# Fitting an Antibody to a Recombinase Surface

The surface this antibody covers is mostly greasy, with aromatic and aliphatic side chains drawn from strands, helices and a long loop, and a positively charged patch at one edge. It belongs to a recombinase family protein from Eubacteriales; recombinases cut and rejoin DNA. The sequence shown may be one domain of the whole protein.

Target sequence: MRDKKRCWLYGRVASPDKRALENQMNYLRSFAEKYQLNVVGESQDEASGLTLDRPGLNDFLEAVRQGRADTLLTKDLTRLGRDTMQTAAWITQLNTSGVGVFSVTDLIFWGL

Starting antibody, heavy chain (HC) then light chain (LC): VH: QVQLLESGAELARPGASVKLSCKASGYTFTNFAMQWVRQRPGQGLEWIGAIQPYFGPTRYSQKFKGKATLTADTSSSTASMQLSSLASEDSAVYYCARGNFPFDYWGQGTSVTVSS VL: DIQMTQSPSSLSASLGGKVTITCKANQDIKNYLAWYQHKPGKGPRLLIYYASILQSGISSRFSGSGSGRDYSFSISNLEPEDAATYYCLQLYEYPSTFGGGTKLEIK

Backbone model:
Amino acid sequence: MRDKKRCWLYGRVASPDKRALENQMNYLRSFAEKYQLNVVGESQDEASGLTLDRPGLNDFLEAVRQGRADTLLTKDLTRLGRDTMQTAAWITQLNTSGVGVFSVTDLIFWGL
Amino acid sequence: QVQLLESGAELARPGASVKLSCKASGYTFTNFAMQWVRQRPGQGLEWIGAIQPYFGPTRYSQKFKGKATLTADTSSSTASMQLSSLASEDSAVYYCARGNFPFDYWGQGTSVTVSS
Amino acid sequence: DIQMTQSPSSLSASLGGKVTITCKANQDIKNYLAWYQHKPGKGPRLLIYYASILQSGISSRFSGSGSGRDYSFSISNLEPEDAATYYCLQLYEYPSTFGGGTKLEIK
Repeated sequence: MRDKKRCWLYGRVASPDKRALENQMNYLRSFAEKYQLNVVGESQDEASGLTLDRPGLNDFLEAVRQGRADTLLTKDLTRLGRDTMQTAAWITQLNTSGVGVFSVTDLIFWGL
Repeated sequence: QVQLLESGAELARPGASVKLSCKASGYTFTNFAMQWVRQRPGQGLEWIGAIQPYFGPTRYSQKFKGKATLTADTSSSTASMQLSSLASEDSAVYYCARGNFPFDYWGQGTSVTVSS
Repeated sequence: DIQMTQSPSSLSASLGGKVTITCKANQDIKNYLAWYQHKPGKGPRLLIYYASILQSGISSRFSGSGSGRDYSFSISNLEPEDAATYYCLQLYEYPSTFGGGTKLEIK
């Protein structure tokens, strides 16, 4: 197990779609298994991306505050938010605190 | 303060290899991709490739496949690029840069001169 | 591969003035575009990312706009230290590609 990152898996759909959300989470779980990641939690939202104040992300942020998580994995950046400036500021604050944010569809070739 | 410190200037003969390094400090090295870019004399900037230090994947511009090899050492927070089979057209300044969206911090550049 | 056509290749402008530089992509790049300042002997410096977002610590005299294939970058109230070469970079797909650069001279 790669024990240096404490990874949190996060999915979101804008409208209720349990199959699409489960497919996102299964994609993330498969990725985590492939790289032998330490998964410390998961959360998901059925919510608009217009704000970053939503239950699944707040669960992650609480895990960060508690020292349980230091890394967020999402399928792509649009899962985090629709407002690019708000999302970029949010990611920057996390990165400044040493918290990693990864888009796994971009992650093979991109990290933030 | 984020800092990328590149290795010193290289003088090489045709056919040789060199290994350039980029030592990162002031941030969590494994949280960001590392990019490599060059500038030949009188030319613009060219993207060479990228590596994600934690997961290990690399990408290369087609022009640099077989020329450049990217590696990263997480224990020393150092990204490296090996340039092989050097020719005069490989004479350039080589930069490392942090990140994907965007490349936000850059090293100072390493000059490579290939002379017969 | 995505081609970035940057224009002009060079320009000269007066202190206190304003300049605008353009980059055109040969396909939609969805605002995944950054602008860099490059001075001899130094690493490039990020000014603008995602077409219009000003990097932290960069003067608001720098601005960016555009969408789709067509992007613009402007410097207002020109200062002597603005003399440099400026590049756009598309970050939409591999390989990442730079525009050809614009050399700005301040007279």

Residues are numbered sequentially along each chain. Treat every structure and outcome here as computed, not measured: a binding effect is only a prediction read from models.

In the starting model, HC F55 sits among target F31, Y35, L37 and F102. HC T30 and N31 hydrogen-bond to target K5, and N31 also reaches the backbone of target G98. HC F32 covers target N95 and L112, while LC Y50 and I53 rest on target T84 and M85. HC R59 and LC Y94 lie against target F109.

Each mutant below carries two substitutions and is compared with the parent, meaning the best design so far.

## 1. HC F55D with LC L91F

Problem: HC F55 is in CDR-H2 and LC L91 in CDR-L3. Choose one label for F55D plus L91F: beneficial, detrimental or neutral.

Solution: Detrimental, by a large predicted margin; the parent stays. HC F55 packs against target F31, Y35, L37 and F102, whereas LC L91 has no lasting contact. The mutant yields no trustworthy placement, so its new contacts can't be read. A likely reason is that aspartate puts a negative charge where the target offers greasy rings, though L91F may contribute.

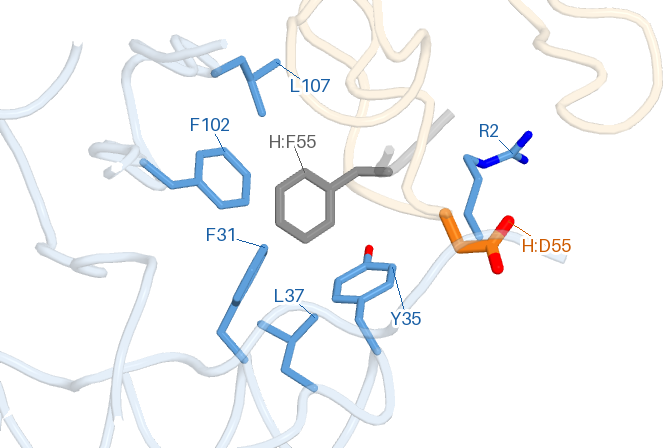
Close-up of HC F55D, with the old side chain gray, the new one orange, and target residues including F31, Y35, L37 and F102 blue. Here and below, any dashes link polar atoms that lie close in one sampled model; some don't hold up in repeat predictions, and the text doesn't count them.

## 2. HC F55R with LC Y94F

Problem: HC position 55 changes again, this time with LC Y94 in CDR-L3. Would F55R plus Y94F be considered an affinity-maturing change?

Solution: No, it is predicted to erode affinity, and the parent stays. HC R55 hydrogen-bonds to the backbone of target Y35 and Q36 but gives up the packing F55 had. LC F94 moves from target F109 to L107, and HC Y54 gains target L37 and F102. Probably the new hydrogen bonds don't repay the lost greasy contact, but the pair leaves the blame shared.

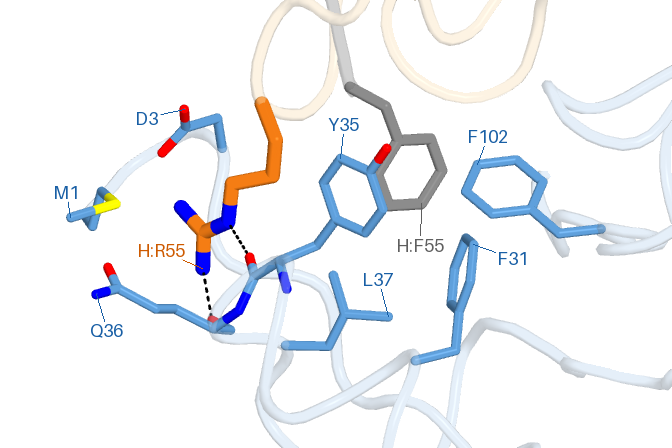
Close-up of HC F55R, with target F31, Y35, Q36, L37 and F102 among the residues drawn.

## 3. HC R59H with LC Y92T

Problem: HC R59 is in CDR-H2 and LC Y92 in CDR-L3. Does the R59H plus Y92T mutant lose affinity for the target?

Solution: No, it is predicted to gain affinity, so both substitutions carry forward into a new parent. The contacts don't explain why. HC R59 packs on target F109, and H59 holds nothing steadily. LC Y92 has no firm contact to lose, and T92 only grazes F109. The pair improves together, and neither substitution can claim the credit.

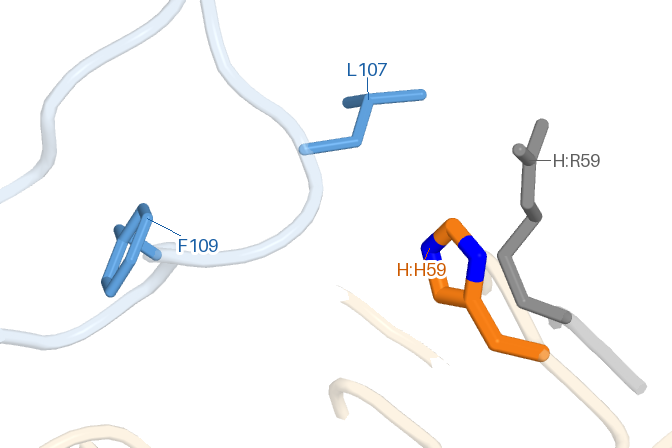
Close-up of HC R59H, with target L107 and F109 drawn.

## 4. HC T30S with HC F55Y

Problem: HC T30 is in CDR-H1 and F55 in CDR-H2. Would the T30S plus F55Y mutant outcompete the parent for the target?

Solution: No, plausibly it would lose, on the prediction; the parent stays. HC S30 keeps the hydrogen bond to target K5. HC Y55 still packs on target F31, Y35 and L37 but lets go of F102. Nearby, HC Y54 picks up target L37 and F102, HC N100 picks up L107, and HC F101 drops L112. One possible reason is that tyrosine brings a polar hydroxyl to a largely nonpolar site.

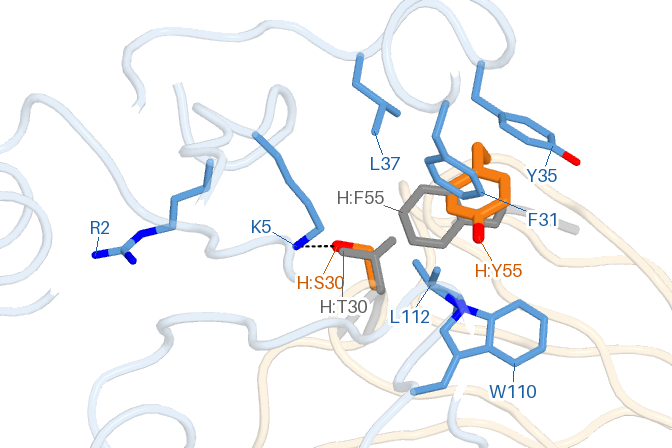
Close-up of HC F55Y and HC T30S, with target K5, F31, Y35 and L37 among the residues drawn.

## 5. HC N31S with HC N100Q

Problem: HC N31 is in CDR-H1 and N100 in CDR-H3. What would you expect if N31S plus N100Q were tested against the target?

Solution: Expect much weaker binding, on the prediction; the parent stays. HC N31 bonds to target K5 and the backbone of G98, and packs on G100. HC N100 bonds to the backbone of target I108 and packs on F109. The model can't place the mutant reliably, so the fate of these contacts is unknown. Serine is shorter than asparagine and may not serve both of N31's partners, but N100Q is also a suspect.

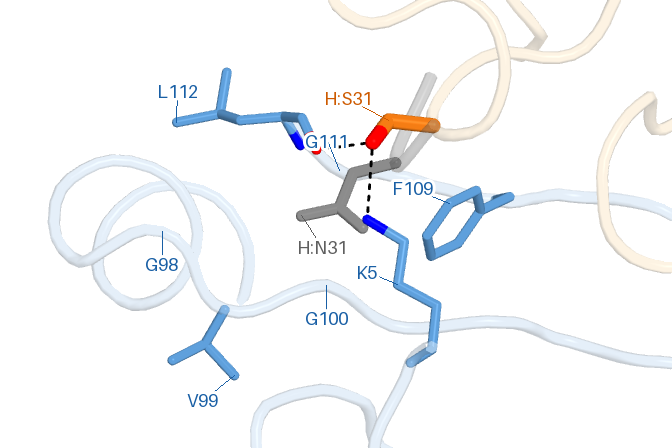
Close-up of HC N31S, with target K5, G98, G100 and F109 among the residues drawn.

## 6. HC Q52R with HC F55I

Problem: Both residues sit in CDR-H2. Could Q52R plus F55I cost the binder some of its grip on the target?

Solution: Yes, the predicted grip loosens, and the parent stays. HC I55 keeps target F31, Y35 and L37 but misses F102. HC Q52 only brushes F102, while R52 packs on target L112. The whole pose shifts: LC Y94 gains target L107, HC Y54 loses its backbone hydrogen bond to R2, and HC F101 loses L112. Isoleucine is greasy but lacks an aromatic ring, which may be part of the cost.

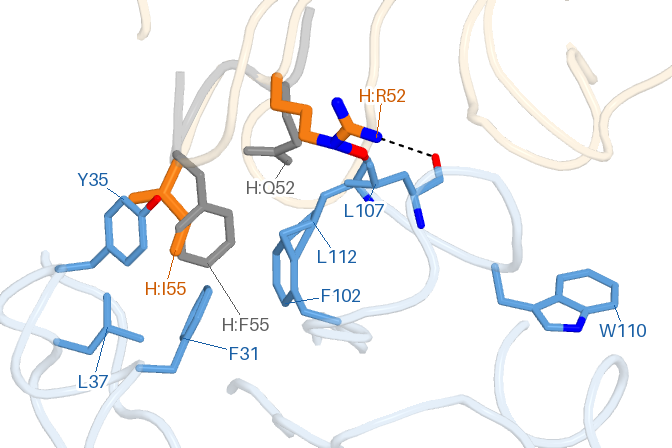
Close-up of HC F55I and HC Q52R, with target F31, Y35, L37, F102 and L112 among the residues drawn.

## 7. HC F32Q with HC Y54E

Problem: HC F32 is in CDR-H1 and Y54 in CDR-H2. Choose one label for F32Q plus Y54E: beneficial, detrimental or neutral.

Solution: Detrimental, on the prediction; the parent stays. HC E54 forms a salt bridge with target K5 and still packs on it, but the parent's contacts with R2, including a backbone hydrogen bond, are gone. HC Q32 merely skims target N95, G111 and L112, where F32 packs on N95. HC F101 also loses L112. The new charge pairing apparently doesn't make up for two lost aromatic rings.

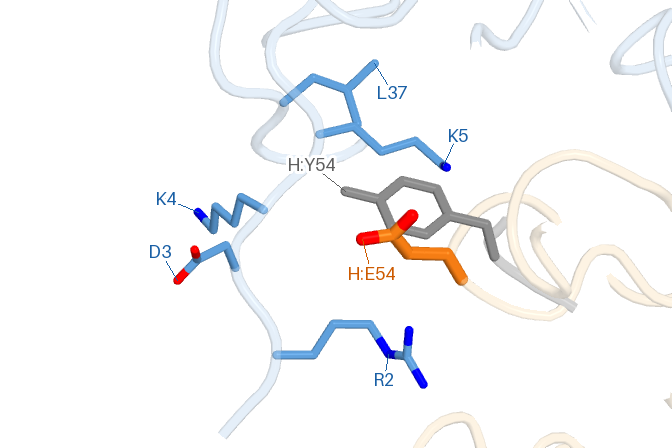
Close-up of HC Y54E, with target R2, D3, K4, K5 and L37 drawn.

## 8. HC H59R with HC P102G

Problem: H59R restores the starting residue in CDR-H2, and P102G alters CDR-H3. Would this pair be considered an affinity-maturing change?

Solution: Yes, it is predicted to mature affinity, and both substitutions carry forward. None of the old or new side chains holds the target steadily, so the changes lie elsewhere. HC F101 gains target A88 and I91 while losing L112, and LC L91 gains F109. LC Y50 loses its hydrogen bond to T84. Glycine is more flexible than proline and may let neighboring F101 resettle, but H59R is not ruled out as the source.

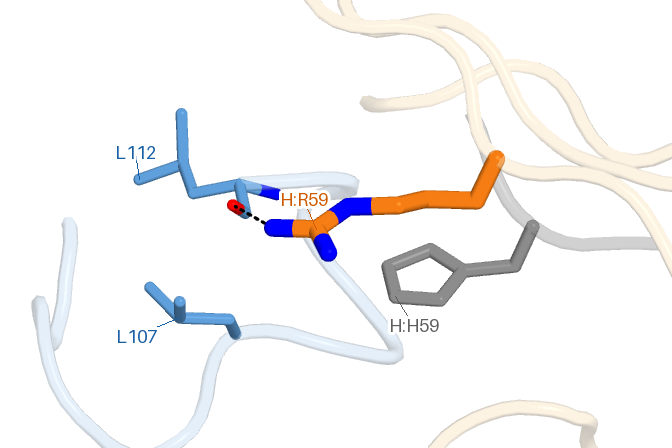
Close-up of HC H59R, with target L107 and L112 drawn.

## 9. HC G99H with LC Y32M

Problem: HC G99 is in CDR-H3 and LC Y32 in CDR-L1. Does the G99H plus Y32M mutant lose affinity for the target?

Solution: Yes, much affinity is predicted to be lost, and the parent stays. HC H99 packs on target D106 and I108, where glycine has no steady contact. LC M32 gives up Y32's packing on F109. As the pose shifts, HC T30 and N31 both lose target K5, and N31 loses the backbone of G98. N31 finds new hydrogen bonds at F109 and G111, and HC F32 reaches I108. Histidine's added bulk may push the loop out of place.

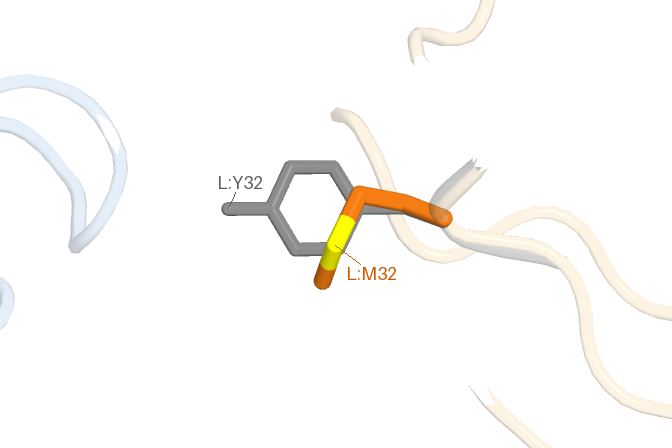
Close-up of LC Y32M, with the old binder laid onto the new pose and no target residue close enough to be drawn.

## 10. HC N31L with HC F101V

Problem: HC N31 is in CDR-H1 and F101 in CDR-H3. Would the N31L plus F101V mutant outcompete the parent for the target?

Solution: No, plausibly it would lose by a wide margin, on the prediction; the parent stays. HC N31 bonds to target K5 and the backbone of G98, and F101 packs on L77, A88 and I91. No dependable pose emerges for the mutant. Leucine's side chain can't hydrogen-bond, which would cost N31's polar links, but valine's smaller surface at 101 could matter too.

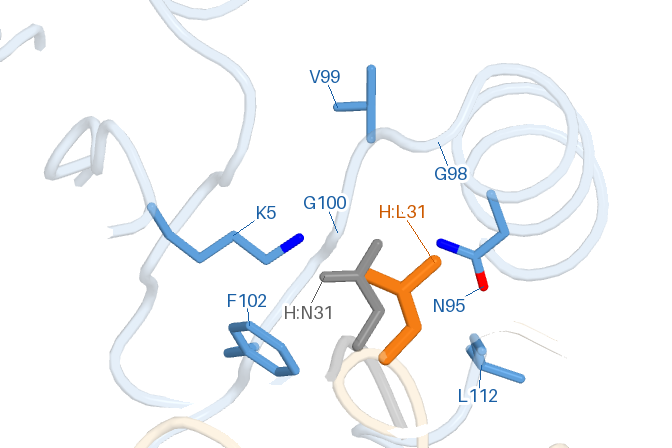
Close-up of HC N31L, with target K5, N95, G98 and G100 among the residues drawn.

## 11. HC Y54H with LC I53L

Problem: HC Y54 is in CDR-H2 and LC I53 in CDR-L2. What would you expect if Y54H plus I53L were tested against the target?

Solution: Expect weaker binding, on the prediction; the parent stays. LC L53 keeps target T84 and M85. HC Y54 packs on target R2 and K5 and hydrogen-bonds with both; H54 keeps packing on K5 but bonds to the backbone of D3 instead. The pose shifts, HC F55 loses F31 and Y35, and LC L91 loses F109, while LC Y94 gains L107. Histidine's smaller ring may cover this edge less well, though the pair isn't separated.

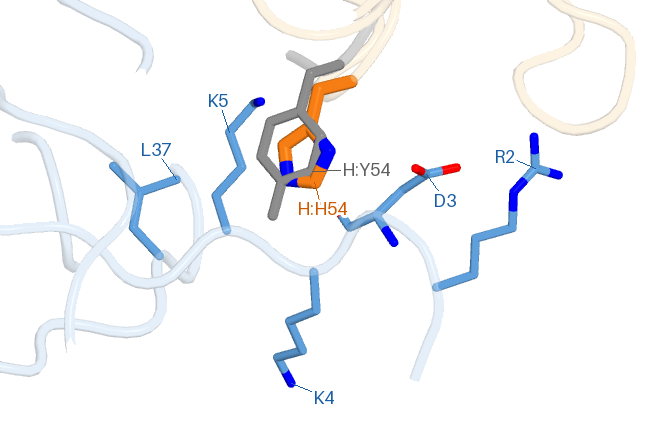
Close-up of HC Y54H, with target R2, D3, K4, K5 and L37 drawn.

## 12. HC N31L with HC G99D

Problem: N31L returns to CDR-H1, now beside G99D in CDR-H3. Could this pair cost the binder some of its grip on the target?

Solution: Yes, the predicted grip loosens badly, and the parent stays. HC N31 again stands to lose target K5 and the backbone of G98, while G99 has no steady contact to give up. The mutant's position is too uncertain to read. The lost hydrogen-bonding ability of residue 31 is a reasonable suspect, as N31L has now fared badly with two different partners, but neither case tests it alone.

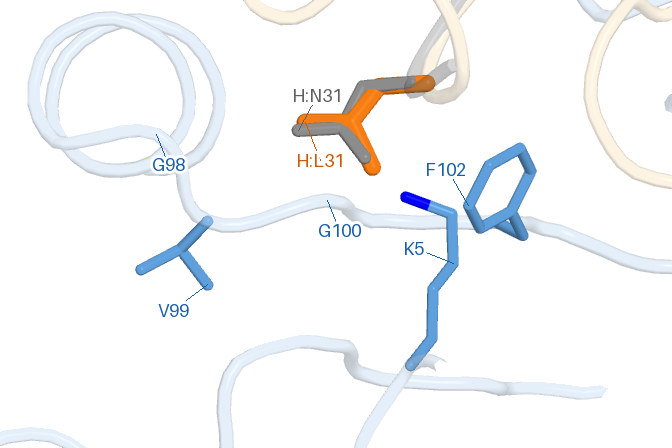
Close-up of HC N31L, with the mutant laid onto the earlier design's pose and target K5, G98, V99, G100 and F102 drawn.

## 13. LC Y32S with LC E93D

Problem: LC Y32 is in CDR-L1 and E93 in CDR-L3. Choose one label for Y32S plus E93D: beneficial, detrimental or neutral.

Solution: Beneficial, on the prediction, and both substitutions carry forward. LC S32 loses Y32's packing on target F109, and D93 just grazes that residue. Elsewhere HC W47 gains F109, HC F101 trades L77 for L112, and LC Y94 gains D106. Perhaps the smaller serine makes room for this rearrangement, but the contacts don't show which substitution matters.

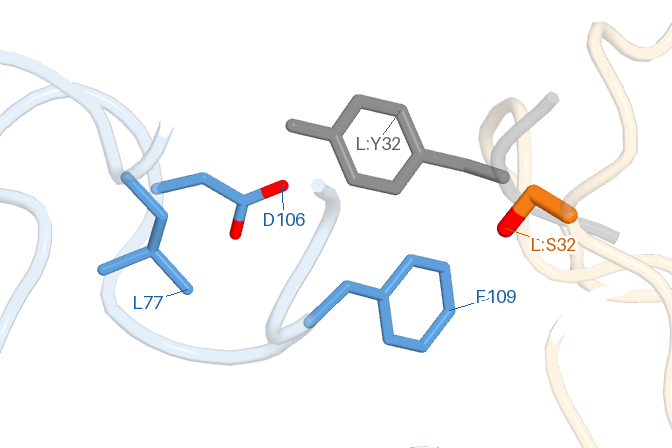
Close-up of LC Y32S, with target L77, D106 and F109 drawn.

## 14. HC F55I with HC F101G

Problem: HC F55 is in CDR-H2 and F101 in CDR-H3. Would F55I plus F101G be considered an affinity-maturing change?

Solution: No, it is predicted to erode affinity heavily, and the parent stays. HC I55 keeps target F31, Y35, L37 and F102 but loses L107. HC F101 packs on A88, I91, W110 and L112; G101 offers only a backbone-to-backbone hydrogen bond with F109. With the pose shifted, HC F32 loses W110, W47 loses F109 and Q52 loses L107. Glycine has no side chain to cover that greasy patch, a likely part of the loss.

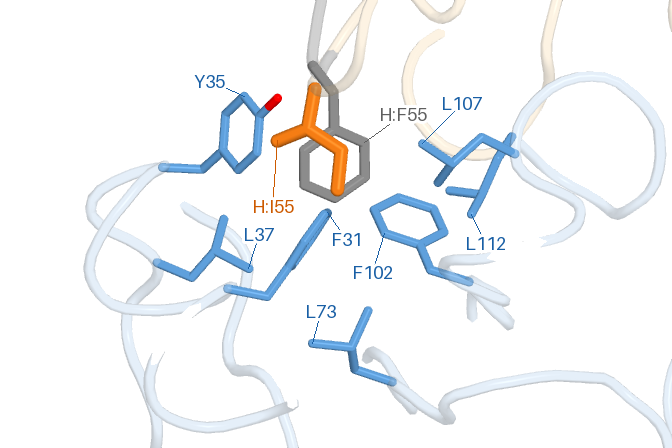
Close-up of HC F55I, with target F31, Y35, L37, F102 and L107 among the residues drawn.

## 15. HC Q35Y with LC S96V

Problem: HC Q35 is in CDR-H1 and LC S96 in CDR-L3. Does the Q35Y plus S96V mutant lose affinity for the target?

Solution: Yes, affinity is predicted to be lost, and the parent stays. HC Q35 lightly touches target I108 and F109; Y35 lightly touches L107. LC V96 packs on L107 instead of F109. The pose shifts: HC F101 gains L77 and LC Y94 gains L107, but HC F32 loses W110, A33 loses I108 and W47 loses F109. Tyrosine's extra bulk may disturb the fit, although the valine could equally be involved.

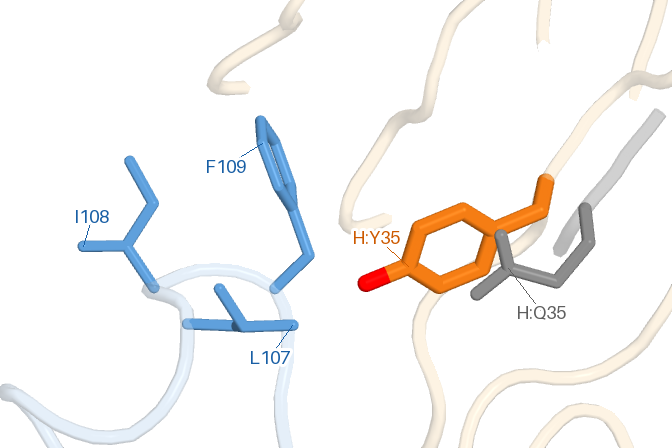
Close-up of HC Q35Y, with target L107, I108 and F109 drawn.

## 16. HC Y54L with HC F101W

Problem: HC Y54 is in CDR-H2 and F101 in CDR-H3. Would the Y54L plus F101W mutant outcompete the parent for the target?

Solution: No, plausibly it would lose badly, on the prediction; the parent stays. HC L54 packs on target K5 and F102 but loses R2 and both hydrogen bonds. HC W101 keeps A88 and adds L77, T84 and T87, at the expense of I91, W110 and L112. The shifted pose also costs HC F32, A33 and W47 their contacts with W110, I108 and F109. Tryptophan may simply be too large here, with Y54L adding to the harm.

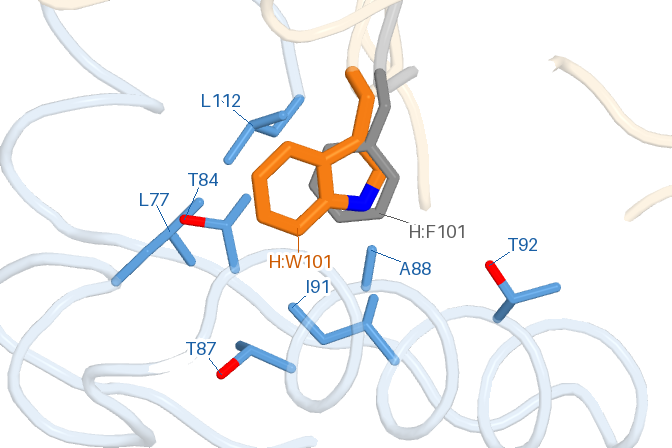
Close-up of HC F101W, with target L77, T84, A88, I91 and L112 among the residues drawn.

## 17. LC Y50N with LC D93I

Problem: LC Y50 is in CDR-L2 and D93 in CDR-L3. What would you expect if Y50N plus D93I were tested against the target?

Solution: Expect much weaker binding, on the prediction; the parent stays. LC N50 still packs on target T84 but loses L112, and I93 loses D93's faint touch on F109. The pose shifts, costing HC F32, A33 and W47 their contacts with W110, I108 and F109, while HC P57 gains W110. Asparagine is smaller and has no ring to cover L112, a plausible part of the loss.

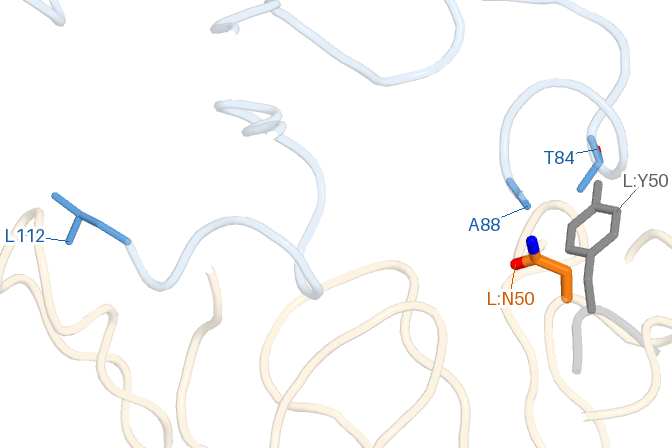
Close-up of LC Y50N, with target T84, A88 and L112 drawn.

## 18. HC F55S with LC Y94F

Problem: HC F55 is in CDR-H2 and LC Y94 in CDR-L3. Could F55S plus Y94F cost the binder some of its grip on the target?

Solution: Yes, the predicted grip loosens greatly, and the parent stays. HC S55 barely meets target Y35, where F55 packs on F31, Y35, L37, F102 and L107. LC Y94 bonds to D106 and packs on D106, I108 and F109; F94 keeps no steady contact. HC A33, W47 and A50 lose contacts too, while HC Y54 gains L37 and P57 gains L112. Serine is small and polar, a poor filler for a greasy site, but Y94F may share the blame.

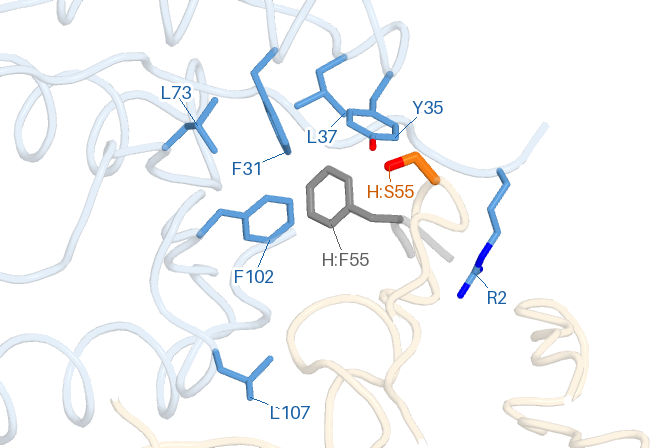
Close-up of HC F55S, with target F31, Y35, L37, F102 and L107 among the residues drawn.

## The overall best

The best design is the parent that emerges from trial 13. It differs from the start by HC P102G and LC Y32S, Y92T and E93D, with HC R59 back in place, and it is predicted to bind far better than the starting antibody.

Final antibody, heavy chain then light chain: VH: QVQLLESGAELARPGASVKLSCKASGYTFTNFAMQWVRQRPGQGLEWIGAIQPYFGPTRYSQKFKGKATLTADTSSSTASMQLSSLASEDSAVYYCARGNFGFDYWGQGTSVTVSS VL: DIQMTQSPSSLSASLGGKVTITCKANQDIKNSLAWYQHKPGKGPRLLIYYASILQSGISSRFSGSGSGRDYSFSISNLEPEDAATYYCLQLTDYPSTFGGGTKLEIK

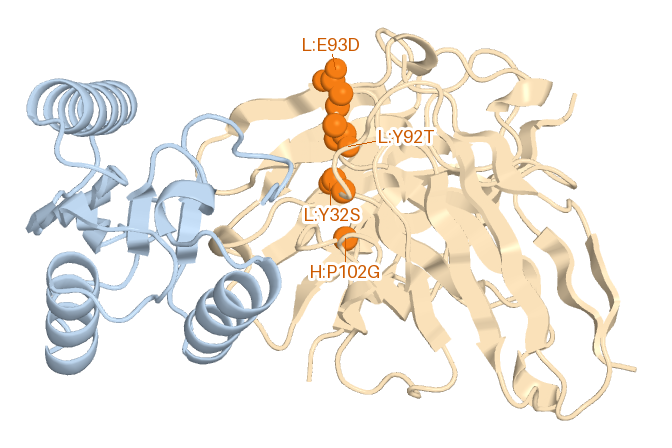
The whole final complex, with the target pale blue, the binder pale orange, and the side chains that differ from the start shown as orange spheres.

## What this target wants from a binder

The predictions favor a large, nonpolar aromatic at HC 55, set among target F31, Y35, L37, F102 and L107. Charged, small, branched and hydroxyl-bearing replacements all rank lower, though always beside a second substitution. They also favor phenylalanine at HC 101, against target A88, I91, W110 and L112: smaller and larger residues alike appear in mutants that fall far behind.

At the charged edge, the predictions favor asparagine at HC 31, able to hydrogen-bond to target K5 and the backbone of G98, and tyrosine at HC 54, covering R2 and K5. A salt bridge to K5 is no proven substitute for that ring. On the light chain, tyrosines at 50 and 94 look worth keeping, with less certainty.

Keep HC 99 as glycine, since both bulkier versions sit in badly ranked pairs. HC 59 and LC 32 seem more tolerant: improved mutants include changes there, even where a direct contact disappears. Above all, avoid placing charge or too little side chain against the greasy center, and avoid giving up polar contacts at the edge. Because substitutions came in pairs, single-substitution tests would be the natural way to settle who deserves the credit.